# A nanobody against a winged helix-turn-helix regulator

The target is a winged helix-turn-helix transcriptional regulator from Candidatus Methanarcanum hacksteinii.

Target sequence: MELPATRSIHEGLDFEIVNKMESNPKITRTELASDLGVAESTISNHISSLIADGYIAREGSKKTGVWVILRK

Starting nanobody, numbered sequentially along the chain: QVQLAETGGGLVQPGGARTLSCAASESITIFQLLGWYRQAPGKPRELVAEISNKGDPEYGDSLKGRFTISRDNAANTVNLQMNNLAPEDTALYYCNAKLATAERLSEYWGQGTQVTVSS

Every structure and binding effect described here is computed rather than measured.

## The binder's loops at target A52 and R58

Trial 1 makes the swaps Q32R/D56Y in the starting nanobody and is predicted to impair binding severely. Before the swaps, binder Q32 in CDR1 rests against target A52 and G54, and the backbone of binder D56 in CDR2 hydrogen-bonds to target R71. Both replacements are bulkier and may crowd these sites, but the variant has no reliable pose to confirm this.

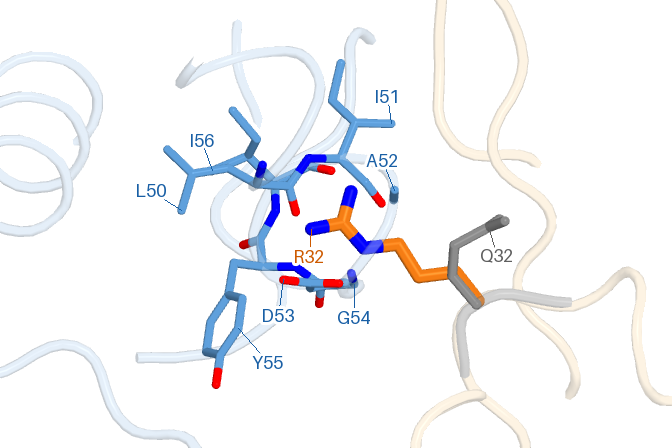
Binder Q32R overlaid on the earlier design's pose near target A52, D53 and G54, with the old side chain gray, the new one orange and target residues blue. Only one of the repeated predictions is pictured each time, with dashes for its possible hydrogen bonds; the discussion ignores those that don't recur across predictions.

Trial 2, T101L, is predicted to leave binding about the same. Binder T101 in CDR3 pairs backbone to backbone with target R58, whereas leucine makes no lasting contact. Binder E103 takes over the pairing, lies against target I51 and forms a salt bridge with target R29, while binder L33 and E50 lose their hold on target R71. Gains and losses appear to cancel, and the swap is not kept.

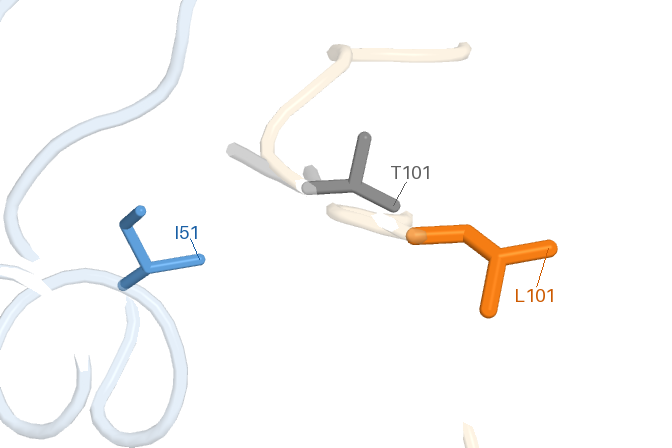
Binder T101L beside target I51.

In trial 3, T101P/R104Q/L105R is predicted to destabilize the complex greatly. All three original residues form main-chain hydrogen bonds with target strand residue R58, and binder L105 also covers target A57. No dependable pose emerges afterward. Proline lacks an amide hydrogen and arginine brings charge to a nonpolar contact, so either could upset the pairing.

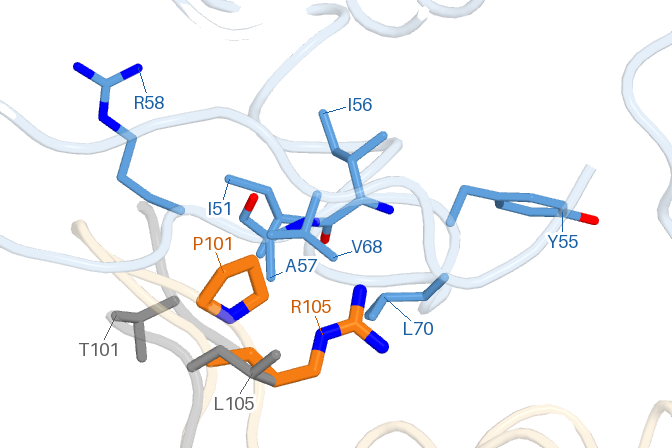
Binder L105R and T101P overlaid on the earlier pose, with target I51, A57, R58 and L70.

With N53Y/A100M/E103Q, the nanobody of trial 4 is predicted to bind far worse. Originally, binder N53 hydrogen-bonds to the backbone of target A52, binder A100 sits against target A57, and binder E103 grazes target R58 and G60. The variant cannot be placed with confidence, so the effects of added bulk and lost charge cannot be separated. The starting nanobody remains the best design so far.

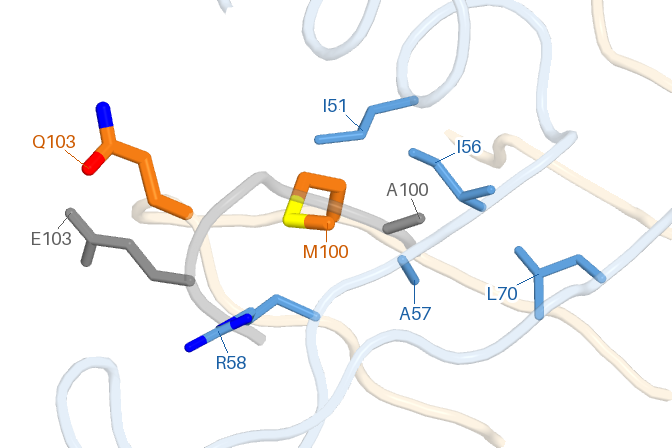
Binder E103Q and A100M overlaid on the earlier pose, near target I51, A57 and R58.

## The CDR3 tip and target R29

Trial 5 introduces S52N/A102D, which is predicted to improve binding. Both original side chains are small and only brush the target. Binder N52 now nestles against target helix residue D53 and hydrogen-bonds to its backbone, while binder D102 forms a salt bridge with target R29.

Longer reach and complementary charge seem to outweigh the losses: the salt bridge from binder E50 to target R71, the contact of binder A100 with target A57, and the backbone bond from binder L105 to target R58. Neither swap can be credited alone, and both pass into the best design so far.

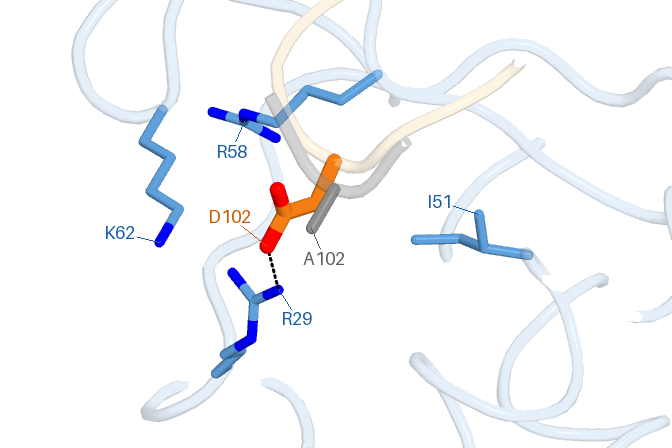
Binder A102D among target R29, I51, R58 and K62.

T101D, in trial 6, is predicted to impair binding. Aspartate keeps the backbone bond to target R58, and binder L105 regains its own, while a backbone bond to target R71 passes from binder E50 to binder P57. These contacts do not explain the decline. Since leucine is tolerated here in the starting nanobody, the cost may lie in another negative charge beside binder D102 and E103.

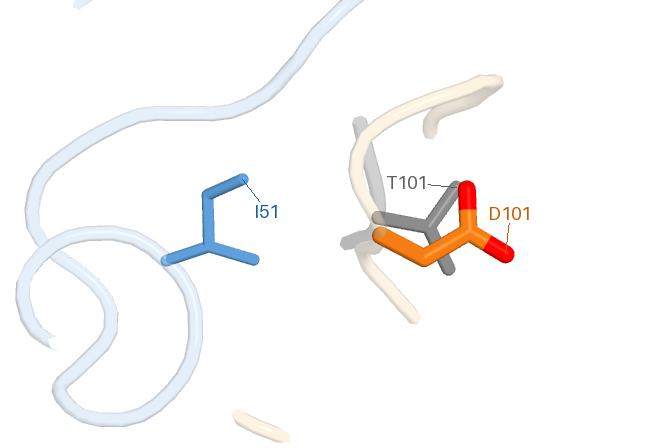
Binder T101D next to target I51.

The P57T/D102N variant of trial 7 is predicted to bind much worse and has no trustworthy pose. Binder P57 only skims target R71, but its ring may help shape CDR2. Asparagine at binder 102 preserves the size of aspartate while removing the charge that pairs with target R29. Either change could contribute.

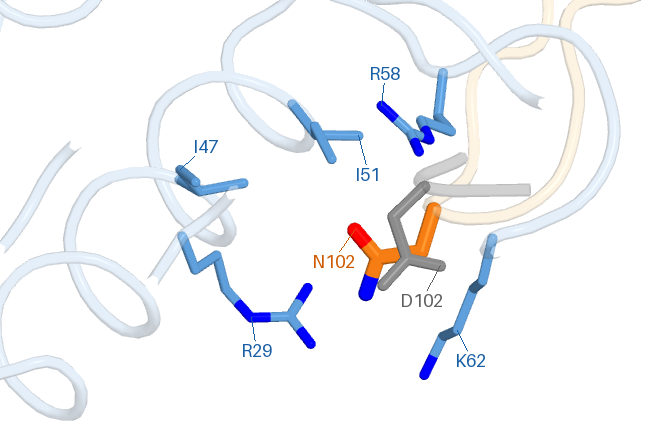
Binder D102N with target R29, I51, R58 and K62.

Trial 8 combines N52S/E58I/D102S and is predicted to destabilize the complex. The serines give up the hydrogen bond to target D53 and the salt bridge to target R29. Binder I58 still lies against target R71 but cannot pair with its charge as glutamate does. Binder E50 recovers its salt bridge, binder L105 its backbone bond and binder Q32 its contact with target G54, apparently without making up the difference. The trial 5 nanobody remains the best design so far.

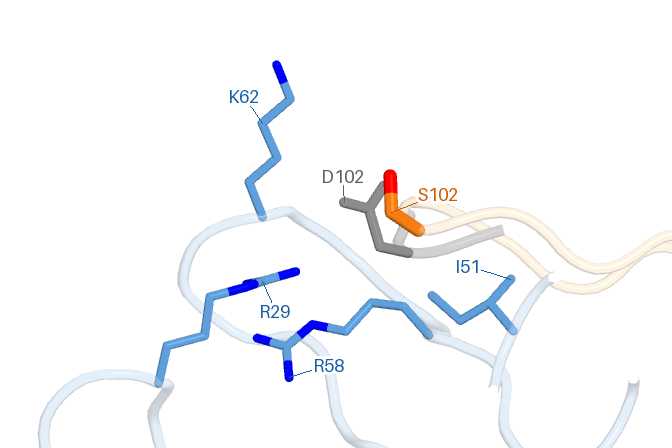
Binder D102S near target R29, I51 and R58.

## The leucines around target L70

In trial 9, P57A/T101L/L105R is predicted to impair binding heavily. Beforehand, binder P57 is barely in reach of target R71, binder T101 pairs with the backbone of target R58, and binder L105 lies across target A57 and L70. The new pose is uncertain. Arginine on that nonpolar patch is a plausible culprit, shared with trial 3, although it is never tested alone.

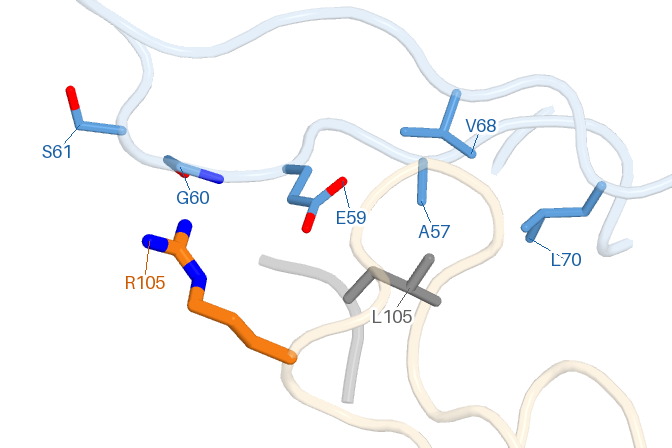
Binder L105R overlaid on the earlier pose, beside target A57, E59, V68 and L70.

Trial 10, L33I/N53D/D102N, is predicted to bind far worse, with no credible placement on the target. Binder L33 normally touches target G54, L70 and R71, a fit that isoleucine's different branching may spoil. Binder N53 has no stable contact by this stage, but an aspartate there could repel target D53. The swap at binder 102 again removes the charge facing target R29.

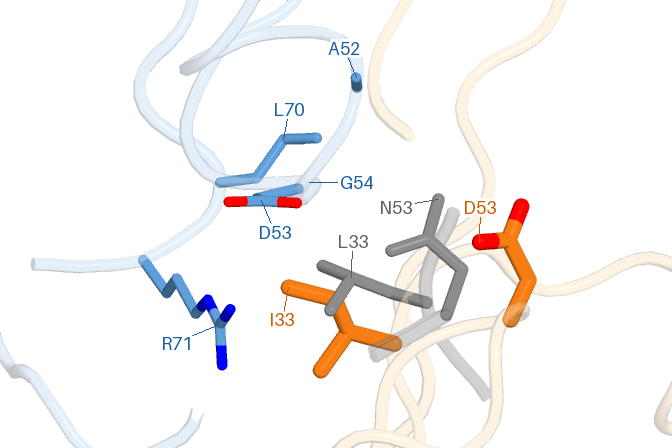
Binder L33I and N53D with target D53, G54, L70 and R71.

The swaps of trial 11, L33K/R104G/L105H, are predicted to destabilize the complex markedly. Both binder leucines that meet target L70 become charged or polar, and binder R104, whose backbone pairs with target R58, becomes flexible glycine. Poorer hydrophobic contact and a looser loop are reasonable inferences, though the variant's pose is too uncertain to show either.

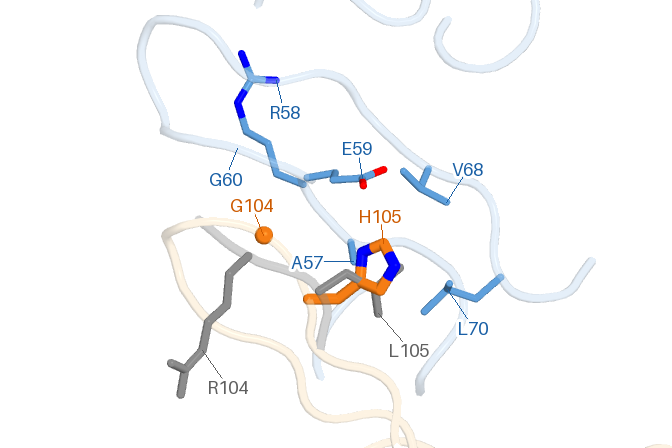
Binder L105H and R104G overlaid on the earlier pose, along target A57, R58, E59 and L70.

## CDR2 and the surroundings of target R71

Trial 12 makes D56L/T101V and is predicted to have little effect on binding. Binder L56 keeps the hydrogen bond to target R71, which uses the binder's backbone and so needs no aspartate. Binder V101 loses its hold on target R58, and the pose shifts.

Binder E103 replaces D102 as the partner of target R29 and also meets target I51, while binder Q32 reaches target G54. In exchange, binder N52 fits less closely against target D53, and binder R104 loses its backbone bond to target R58. The trade appears even, and the swaps are not carried forward.

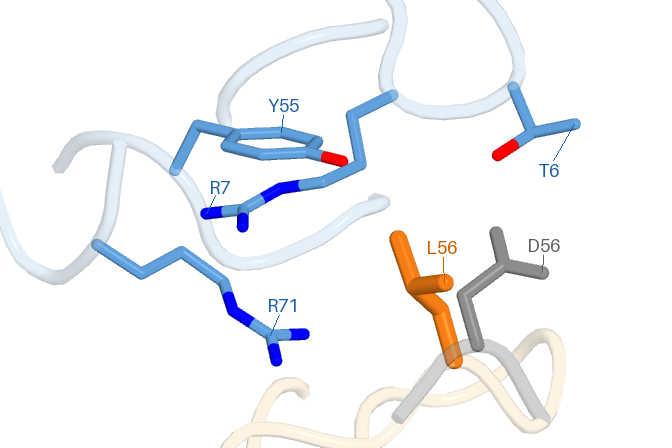
Binder D56L among target T6, R7, Y55 and R71.

L33K/E58Y, in trial 13, is predicted to impair binding sharply. Both original residues contact target R71, binder E58 with a salt bridge, and binder L33 also meets target G54 and L70. No reliable pose results. Removing an acid while adding a lysine may make the surface inhospitable to the target's arginine.

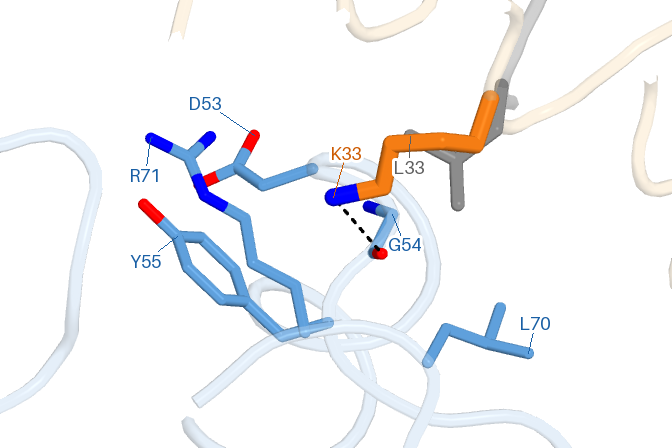
Binder L33K near target G54, L70 and R71.

Trial 14 brings D56L/P57Y/D102Y, and the variant is predicted to bind much worse. Binder L56 and Y57 leave target R71, the former for target R7 and the latter for target P4 and A5. Binder E50 also loses its backbone bond to target R71, and binder Y102 leans on target I51 in place of the salt bridge to target R29. The new packing seems a poor substitute for those polar links.

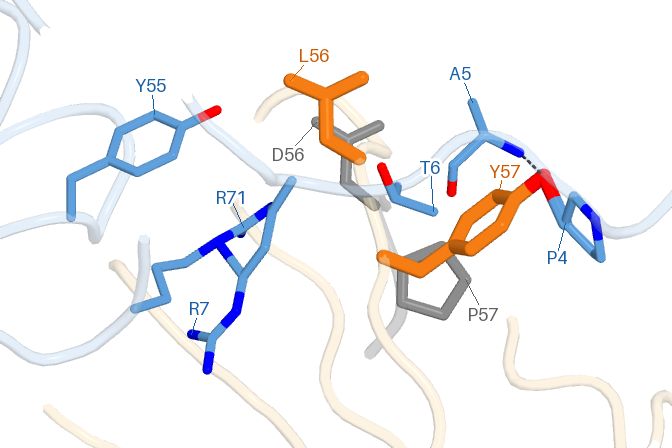
Binder D56L and P57Y with target P4, A5, R7 and R71.

In trial 15, N53Y/P57L is predicted to destabilize the complex severely. Binder N53 has no persistent contact and binder P57 only grazes target R71, so lost contacts explain little, and the variant's pose is unresolved. A change in the shape of CDR2 is one possibility. The best design so far is still that of trial 5.

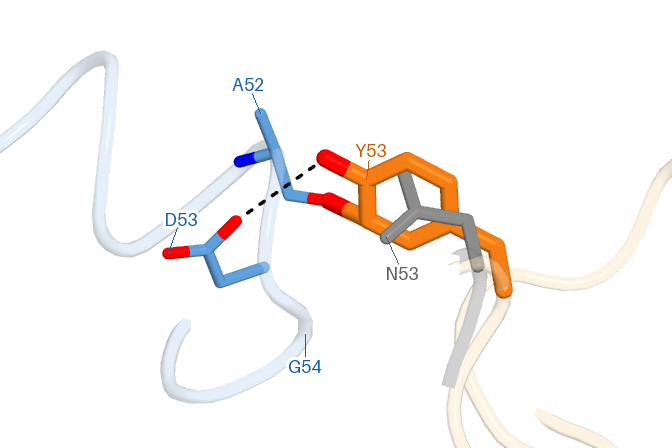
Binder N53Y beside target A52, D53 and G54.

## The surface around target I51, A57 and R58

Trial 16, K54R/E58I/A100I, is predicted to stabilize the complex. Where alanine hardly reaches the target, binder I100 fits against target I51 and A57. Binder R54 touches target R7 and D53, though without lysine's salt bridge to the latter. Binder I58 stays against target R71, whose charge now pairs with binder E50 instead.

Elsewhere, binder N52 moves its packing from target D53 to R71, binder E103 takes target R29 from binder D102, and binder T101 loses its backbone bond. Better filling of the nonpolar patch is a plausible source of the gain, but no swap is isolated, and E58I also appears in the poorer variant of trial 8. All three swaps enter the best design so far.

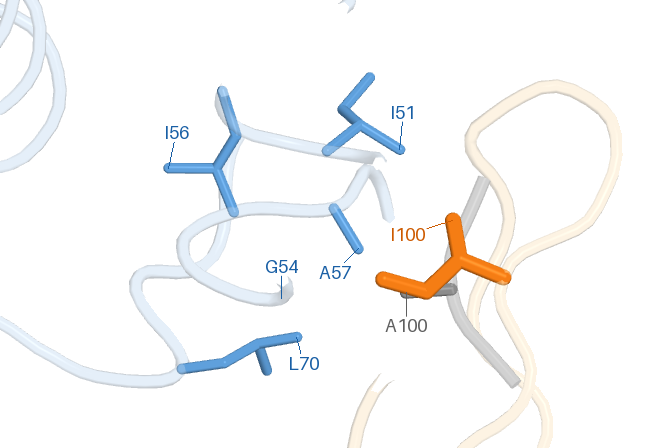
Binder A100I among target I51, I56, A57 and L70.

With R104L, the nanobody of trial 17 is predicted to bind better. Binder R104 at this point hydrogen-bonds to the backbone of target G60, whereas leucine lies along target R58. Neighboring binder L105 regains its backbone pairing with target R58 and touches target E59, and binder K98 meets target L70. This gain belongs to a single swap, which is kept. Leucine probably suits the aliphatic stem of target R58, and it removes a positive charge near target R58 and K62.

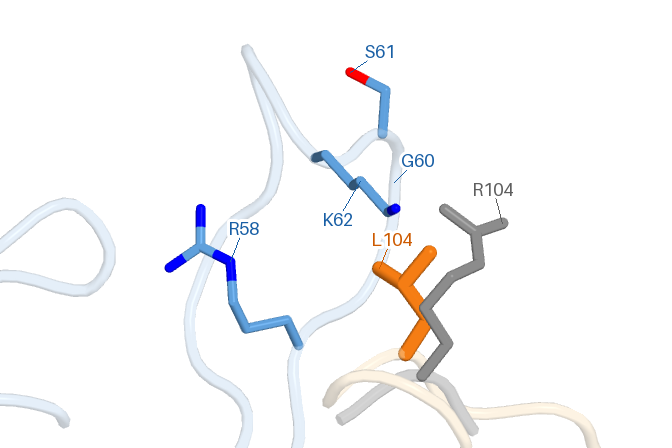
Binder R104L with target R58, G60, S61 and K62.

## The interface as a whole

The best design overall carries S52N/K54R/E58I/A100I/A102D/R104L. It is predicted to bind far better than the starting nanobody, and its interface is modelled with confidence.

Final sequence: QVQLAETGGGLVQPGGARTLSCAASESITIFQLLGWYRQAPGKPRELVAEINNRGDPIYGDSLKGRFTISRDNAANTVNLQMNNLAPEDTALYYCNAKLITDELLSEYWGQGTQVTVSS

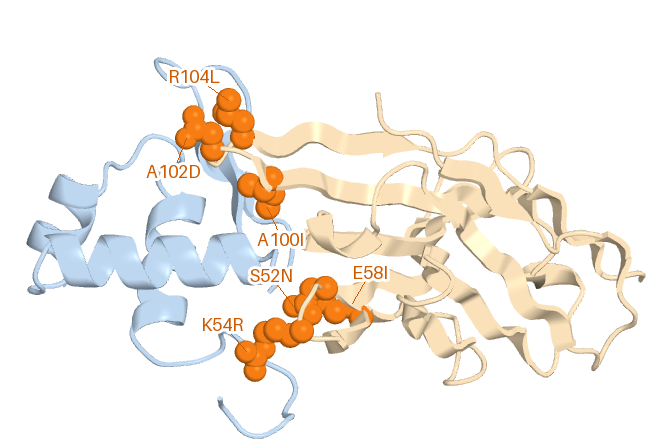
The whole final complex, with the target pale blue, the binder pale orange and side chains that differ from the start as orange spheres.

The predictions favor a CDR3 that pairs with the backbone of target R58 and surrounds it with aliphatic side chains: binder I100 on target I51 and A57, binder L104 on target R58, and binder L105 on target E59 and L70. From CDR1, binder L33 extends this nonpolar surface over target G54, L70 and R71.

They also favor complementary charges around that core, although the partners can change. In the final model, binder E103 pairs with target R29, binder D102 with target K62, binder E50 with target R71, and binder R54 with target D53. An amide at binder 52 reaches the backbone of target D53, and binder 58 can be aliphatic in this setting.

The predictions disfavor aspartate at binder 101, where leucine and valine bring no evident gain. They also argue against charged or polar replacements for binder L33 and L105, neutral replacements for binder D102, tyrosine or aspartate at binder 53, and loss of binder P57. These latter cautions come from combined swaps, so each marks a risk whose individual cost is unknown.